The target is a TetR family transcriptional regulator from Actinomycetota.

Target sequence: MNTRPLSLTDDSPVERGDAARNRKRLLDAATQLVDEHGVDAVTMEAVATKAGVGKGTVFRRFGSRAGLMLALLDHSERELQHAFLFGPPPLGPGADPIERLVAFGRARIALVDVQGELLRAAESAGVRFSAPAHRVSLIHVQTLLREAGTVGDLPVLAQALLAPLDATLVLHQWRELGYPLERLADAWADLAQRMTRPAHR

Starting binder sequence: MDWKNMTLREAAEEFQKAYDAGDVDDDEVAEALSAKVREYLAGDPDAADYYLSVVEAYGDDAEFLVELFRLVARLYGR

Predicted structure:
């Protein structure tokens, strides 16, 4: 079942476009609050004030602060995917595939801090990304491996590269095992570069 | 919108105009983009699969789909 966010009725195309723009404005305002003041500053009232709308509008869109936090988590994932599809190199198009792959892993690990705070604020037990978003990341990595000339079973290798980037695992490594995020990013970059190397024989 | 009779570049421009005017239908954009990807990228099935998978993932996000349409038009349009 494919569920549209926040839409409770089947509106005309103009009305649906306006509702989508309003949702984006609220999420952009909330993202700015996170950037400026941290996740704890993001309340239904603060978002309403920042976006220039009434509190009822924010409540109708997100239901609760926990709902807003989950929407921000999804929004952060969509922003990452927008960056690697449309953004500037090396994350986006126009760089060598290995450089793009390394940039992808570094960008994903860099998000774990904010995504971890959003998960805590949403009172969720774990990170749950939608299956479509996971598939986009999987196909992206698989495509970069192919463009790099990687030898092997590329669909399975792409899954093997994505597994260490799982947010729950990275949070555990960082917060409980004490590995700095930069160390985890460097190790992942080394793994990706080794995987893309052709056999010398 | 009569996107079936447009080129890839024309369709991308018309959907951008419709999006800017608040008139875009996300189901129509997704259908049109999928059809144009199948037509223009027929000679590169891996690329076609990539963009069709993105359309499937974002089929309810008109802003994302219109931007993807423009990217595909820039890369593969005449």
């Amino acid at each position: 079942m494919n569920t549209r966010p926040l839409s409770l009725t089947d509106d005309s195309p103009v009305e649906r476009g306006d509702a989508a723009r309003n949702r984006k404005r609220l999420l952009d305002a909330a993202t700015q609050l996170v950037d400026e003041h941290g996740v704890d500053a993001v309340t239904m009232e603060a978002v309403a004030t920042k976006a220039g709308v009434g509190k009822g509008t924010v409540f109708r869109r997100f239901g609760s602060r926990a709902g807003l936090m989950l929407a921000l988590l999804d929004h952060s994932e969509r922003e990452l995917q927008h960056a690697f599809l449309f953004g500037p190199p090396p994350l986006g198009p126009g760089a060598d595939p290995i450089e793009r792959l390394v940039a992808f892993g570094r960008a994903r690990i860099a998000l774990v801090d904010v995504q971890g705070e959003l998960l805590r604020a949403a009172e969720s037990a774990g990170v749950r990304f939608s299956a479509p978003a996971h598939r986009v990341s999987l196909i992206h990595v698989q495509t970069l491996l192919r463009e790099a000339g990687t030898v092997g079973d590329l669909p399975v290798l792409a899954q093997a590269l994505l597994a260490p980037l799982d947010a729950t695992l990275v949070l555990h490594q960082w917060r409980e095992l004490g590995y700095p995020l930069e160390r985890l990013a460097d190790a992942w970059a080394d793994l990706a570069q080794r995987m893309t190397r052709p056999a010398h024989r | 919108m009569d996107w079936k009779n447009m080129t890839l570049r024309e369709a991308a421009e018309e959907f951008q105009k419709a999006y800017d005017a608040g008139d875009v239908d996300d189901d129509e954009v997704a259908e049109a983009l999928s059809a144009k990807v199948r037509e223009y990228l027929a000679g590169d099935p891996d690329a076609a699969d990539y963009y069709l998978s993105v359309v499937e993932a974002y089929g309810d996000d008109a802003e994302f789909l219109v931007e993807l349409f423009r990217l595909v038009a820039r890369l593969y349009g005449r």

The structures and binding effects described here may be plausible, but all are computed rather than measured.

## Round 1: D26→Y

The takeaway for D26→Y, in binder helix 2, is that predicted binding holds steady. D26 forms a salt bridge with target R4, whereas the neutral tyrosine finds no lasting partner. The charge pair appears dispensable, and the starting binder remains the parent sequence.

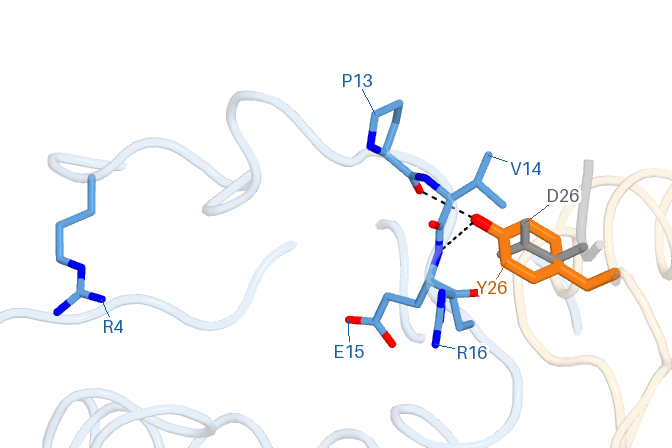
D26→Y near target R4, P13, V14, E15 and R16, with the old side chain in gray, the new one in orange and target residues in blue. Only one of the repeated predictions is pictured each time, with dashes for its possible hydrogen bonds; some don't hold up in repeat predictions, and the text doesn't count them.

## Round 2: E63→D

For E63→D, in helix 4, the computed call is no difference. Binder E63 rests against target K24, and aspartate, one methylene shorter, only grazes it. Close packing here seems to contribute little, and the parent sequence is kept.

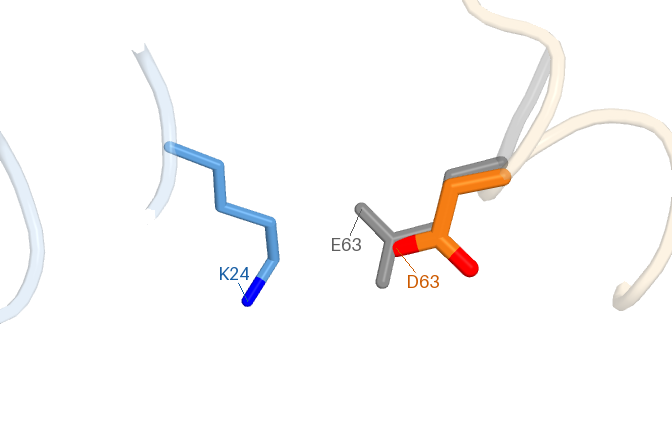
E63→D beside target K24.

## Round 3: D46→E

Once D46→E is introduced in helix 3, the design is predicted to bind neither more tightly nor more weakly. The longer acid still lies against target R146 but loses the salt bridge to it, while binder S53 gains contact with target I139. These changes may offset each other, and the mutation is not retained.

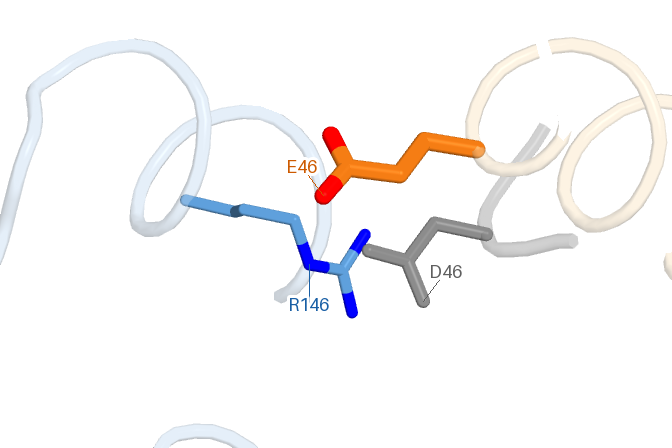
D46→E beside target R146.

## Round 4: Y19→D and E67→L

With Y19→D in helix 1 and E67→L in helix 4, predicted binding deteriorates sharply. In the parent sequence, Y19 contacts target R21 through packing and a backbone hydrogen bond, while E67 hydrogen-bonds to target H82 and lies against both H82 and F86. The variant cannot be placed reliably on the target. This round cannot separate the two mutations, and both are dropped.

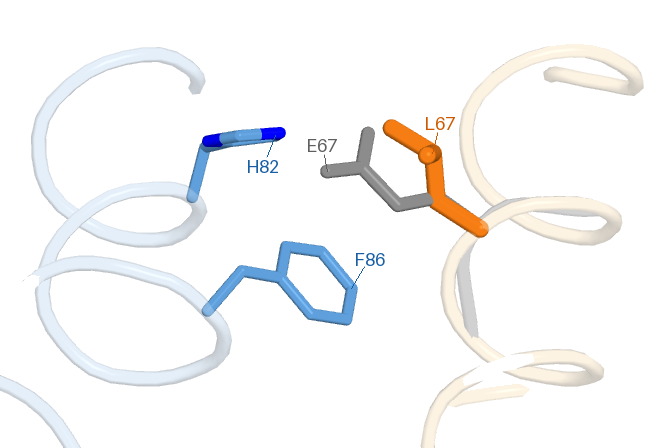
E67→L with target H82 and F86, the variant superimposed on the parent pose.

## Round 5: D26→A

The computed call on D26→A is no difference. Alanine, like tyrosine, gives up the salt bridge to target R4 and makes no stable contact in its place. Tolerance of both a small and a bulky residue suggests that this helix 2 position is peripheral. D26 stays.

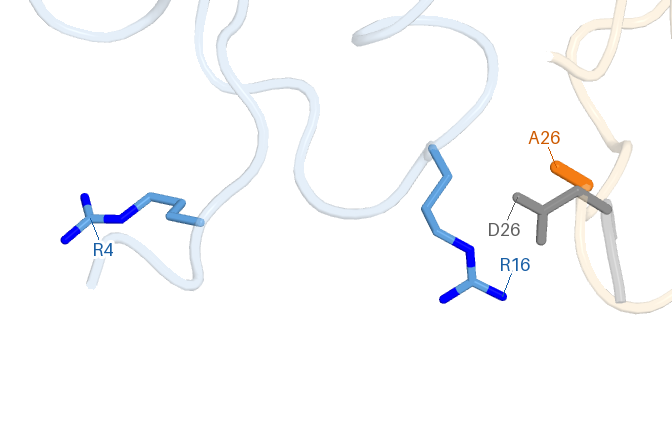
D26→A near target R4 and R16.

## Round 6: E56→D

With E56→D in helix 3, the modelled binder is neither tighter nor weaker. Both acids form a salt bridge with target R135, whose long, flexible side chain probably accommodates the shorter reach. The parent sequence is unchanged.

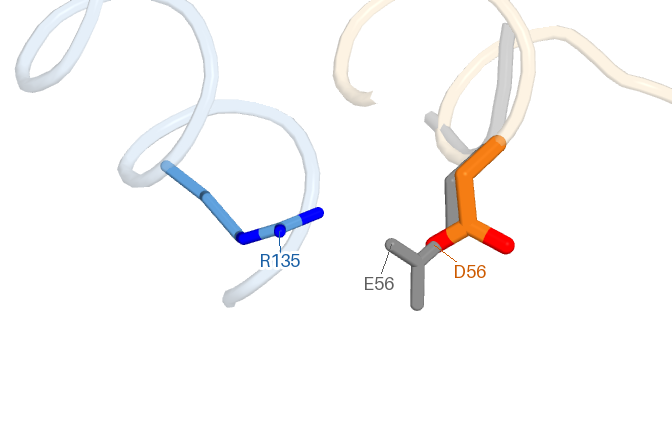
E56→D beside target R135.

## Round 7: E67→Y

The takeaway for E67→Y is that predicted binding deteriorates greatly. Glutamate's hydrogen bond to target H82 and its fit against target F86 give way to a complex with no dependable geometry. Tyrosine can also hydrogen-bond, but its bulky, neutral ring is probably a poor substitute for a carboxylate here. The mutation is discarded.

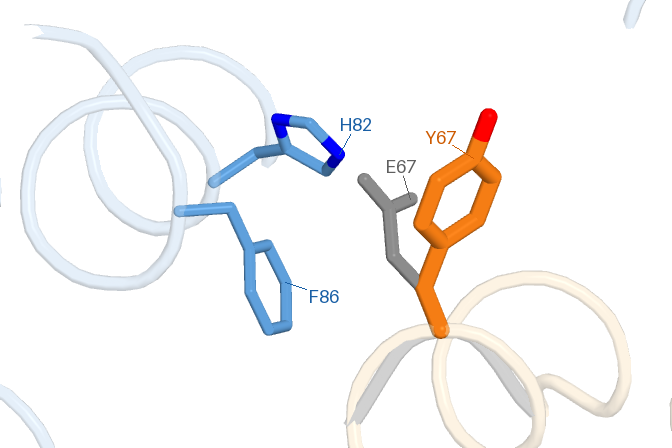
E67→Y with target H82 and F86, the variant overlaid on the parent pose.

## Round 8: E67→H

For E67→H, the computed call is worse. The penalty is smaller than with tyrosine, but the binder's placement is again uncertain. Histidine is polar yet lacks a negative charge, so polarity alone seems insufficient opposite target H82. The parent sequence keeps E67.

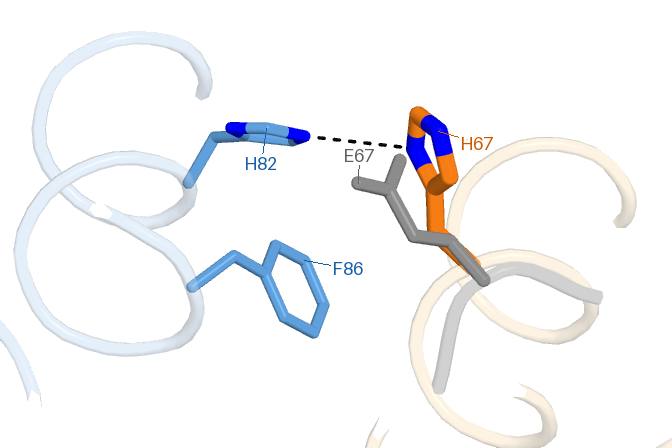
E67→H with target H82 and F86.

## Round 9: Y19→D and V54→M

Once Y19→D and V54→M are introduced, expected affinity neither rises nor falls. Binder position 19 loses its hold on target R21, while the longer M54, in helix 3, keeps valine's contact with target L85 and also reaches V136. Neither mutation is retained. Unless methionine masks a loss, Y19→D is tolerated, which points to E67→L as the likelier cause of the decline in round 4.

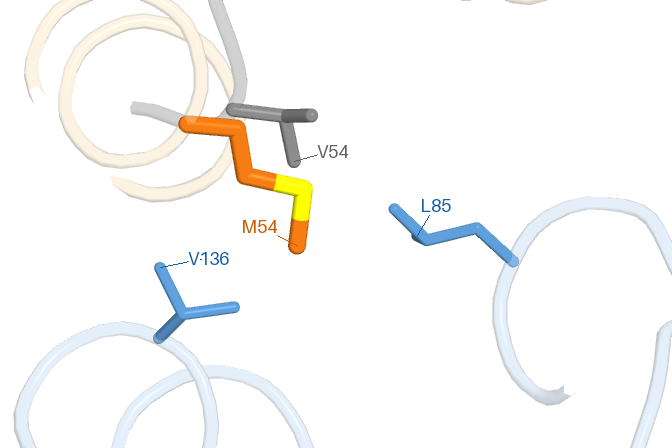
V54→M with target L85 and V136.

## Round 10: E67→V

With E67→V, predicted binding deteriorates severely. No trustworthy pose emerges, and the mutation is dropped. Valine's short, branched side chain cannot hydrogen-bond to target H82 and is also less suited to a helix. The replacements tried at binder position 67 differ widely in shape but all remove the carboxylate, the likely common cause.

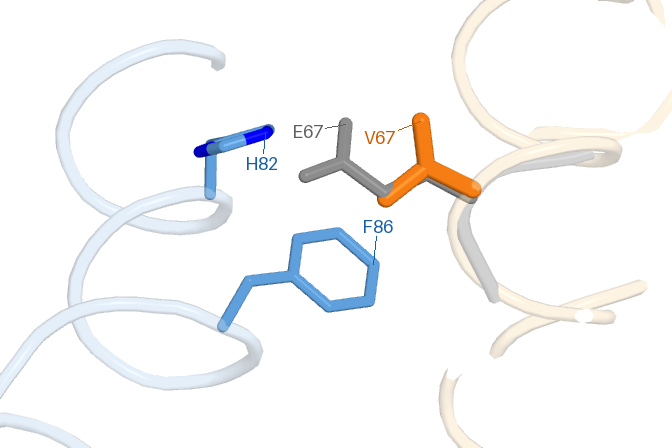
E67→V with target H82 and F86, the variant aligned to the parent pose.

## Round 11: L71→D

The computed call on L71→D, in helix 4, is no difference. L71 leans on target F86. Aspartate keeps that contact and also meets target H82, hydrogen-bonding to it as the binder shifts. Binder E67 loses its own hydrogen bond to H82, and binder F64 separates from target L85 and F86, while binder Y51, S53 and A57 gain contacts with target F86, I139 and R135, respectively. One acid may be standing in for another at H82. The parent sequence retains L71.

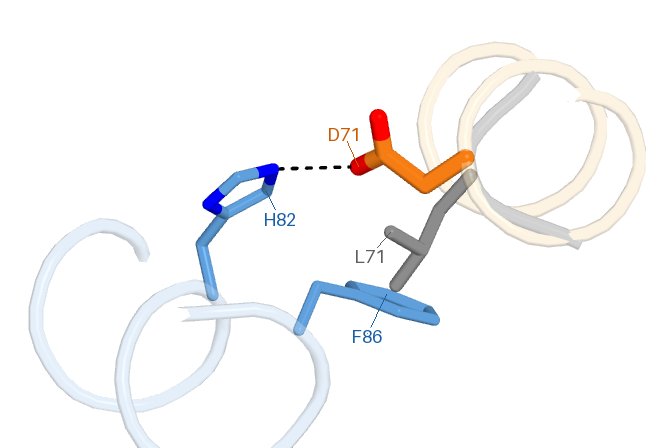
L71→D with target H82 and F86, the parent binder superimposed on the new pose.

## Round 12: E63→K

Once E63→K is introduced, the design becomes a tighter binder in the prediction. The contact with target K24 disappears, and lysine finds no consistent partner, while binder E56 gains packing against target P132. The charge reversal may let the binder settle differently, but the local contacts do not explain the gain. This variant becomes the parent sequence.

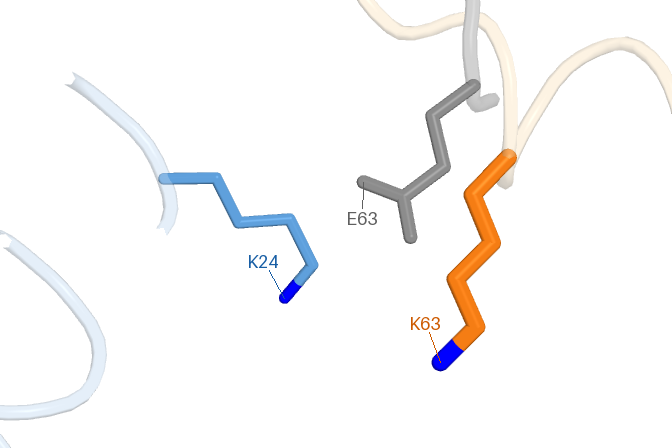
E63→K beside target K24.

## Round 13: D23→L

The takeaway for D23→L, in the loop after helix 1, is that predicted binding deteriorates. Neither side chain engages the target persistently. Elsewhere, a salt bridge from binder D49 to target R135 is lost, as is the contact of binder E56 with target P132. The effect is presumably indirect, and the variant is set aside.

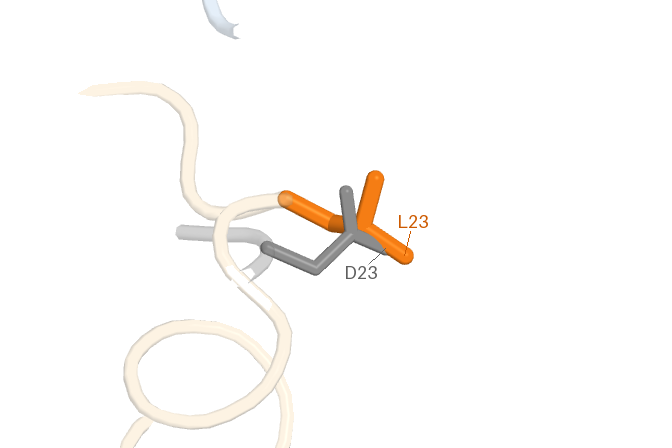
D23→L, with no target residue near enough to be drawn.

## Round 14: G22→Y and Y58→L

For G22→Y in that loop together with Y58→L in helix 3, the computed call is far worse. In the parent sequence, G22 just brushes target R21, while Y58 lies against target R78 and Q81 and hydrogen-bonds to the latter. The variant has no well-defined bound position. Leucine's side chain cannot make that hydrogen bond, and replacing glycine may strain the loop, so either could be responsible. Both are dropped.

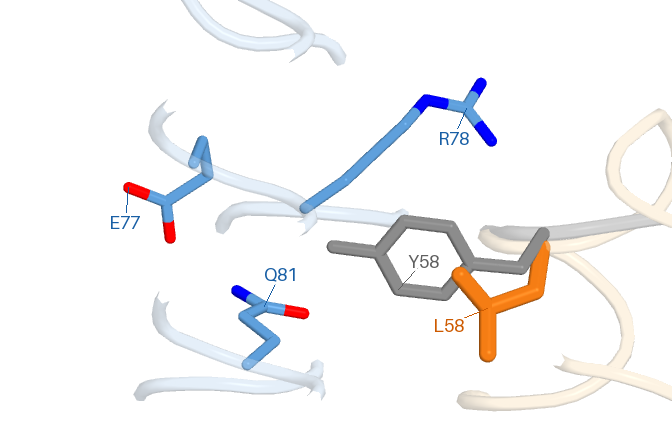
Y58→L with target E77, R78 and Q81, the variant overlaid on the parent pose.

## Round 15: D23→L and Y58→N

With D23→L and Y58→N in place, the modelled binder becomes tighter. L23 only skims target P13 and V14. N58 keeps the contact with target R78 and the hydrogen bond to Q81, without the ring's packing against Q81.

Because D23→L alone is unfavorable, the benefit probably comes from Y58→N, at least alongside L23. A compact amide may suit this polar patch by preserving the hydrogen bond with less bulk. Both mutations enter the parent sequence.

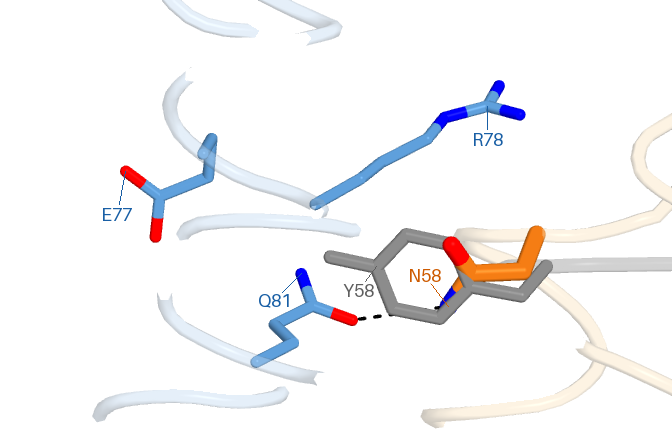
Y58→N with target E77, R78 and Q81.

## Round 16: D46→L

The takeaway for D46→L is that predicted binding improves. Leucine gives up the salt bridge to target R146 but packs against both R146 and Q142, and binder D44 takes over the charge pairing. The bridge from binder D49 to target R135 is lost.

Unlike aspartate or the glutamate of round 3, leucine offers a wholly nonpolar side chain, which may better cover the aliphatic parts of these target residues. The mutation joins the parent sequence.

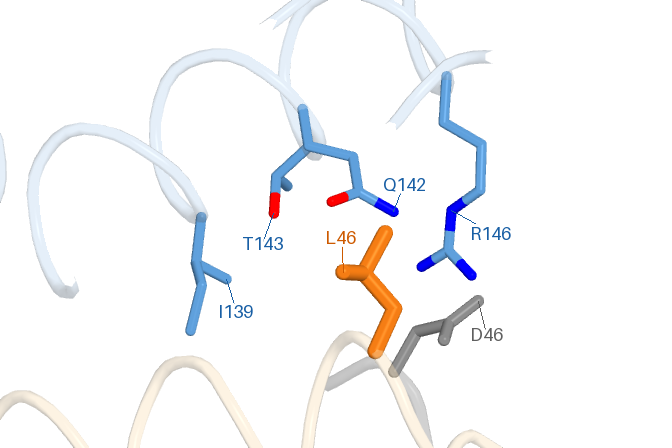
D46→L with target I139, Q142, T143 and R146.

## Round 17: F64→H

The computed call on F64→H, in helix 4, is far worse. F64 spans target Q81, H82, L85 and F86, whereas histidine reaches only H82 and F86. The smaller, more polar ring probably covers this largely hydrophobic patch less well and costs more to bury. F64 is kept.

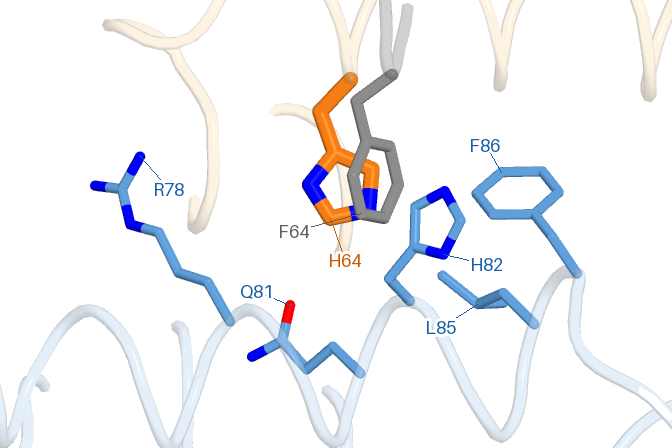
F64→H with target R78, Q81, H82, L85 and F86.

## Resulting design

The best design carries D23→L, D46→L, Y58→N and E63→K. Its interface is modelled with confidence, and it is predicted to bind far better than the starting binder.

Final binder sequence: MDWKNMTLREAAEEFQKAYDAGLVDDDEVAEALSAKVREYLAGDPLAADYYLSVVEANGDDAKFLVELFRLVARLYGR

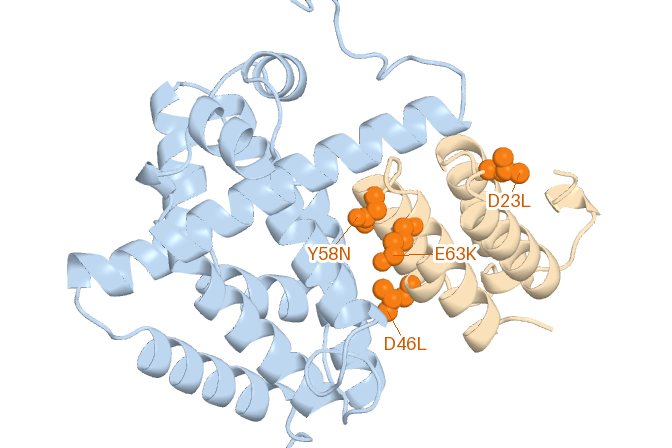
The whole final complex, with the target in pale blue, the binder in pale orange and side chains that differ from the start as orange spheres.

The predictions favor a hydrophobic face on binder helices 3 and 4, centered on target L85 and F86. A nonpolar aromatic suits binder position 64, flanked by V54 against target L85 and V136, and by L68 and L71 against target F86. Binder Y50, untested here, contacts target L85, I139 and T143 and hydrogen-bonds to H140.

Around this core, the favored binder residues are glutamate at 67 for target H82, a compact hydrogen-bonding side chain at 58 for target Q81, and leucine at 46 for target Q142 and R146. Acids at the rim pair with target arginines: binder D25 and D26 with R16, D44 with R146, and D60 with R78, although individual salt bridges often appear expendable. Lysine is preferred to an acid at binder position 63, for reasons that remain unclear. The changes to avoid, according to the predictions, are removing the carboxylate at 67, placing a smaller polar ring at 64, introducing L23 without N58, and combining tyrosine at 22 with leucine at 58.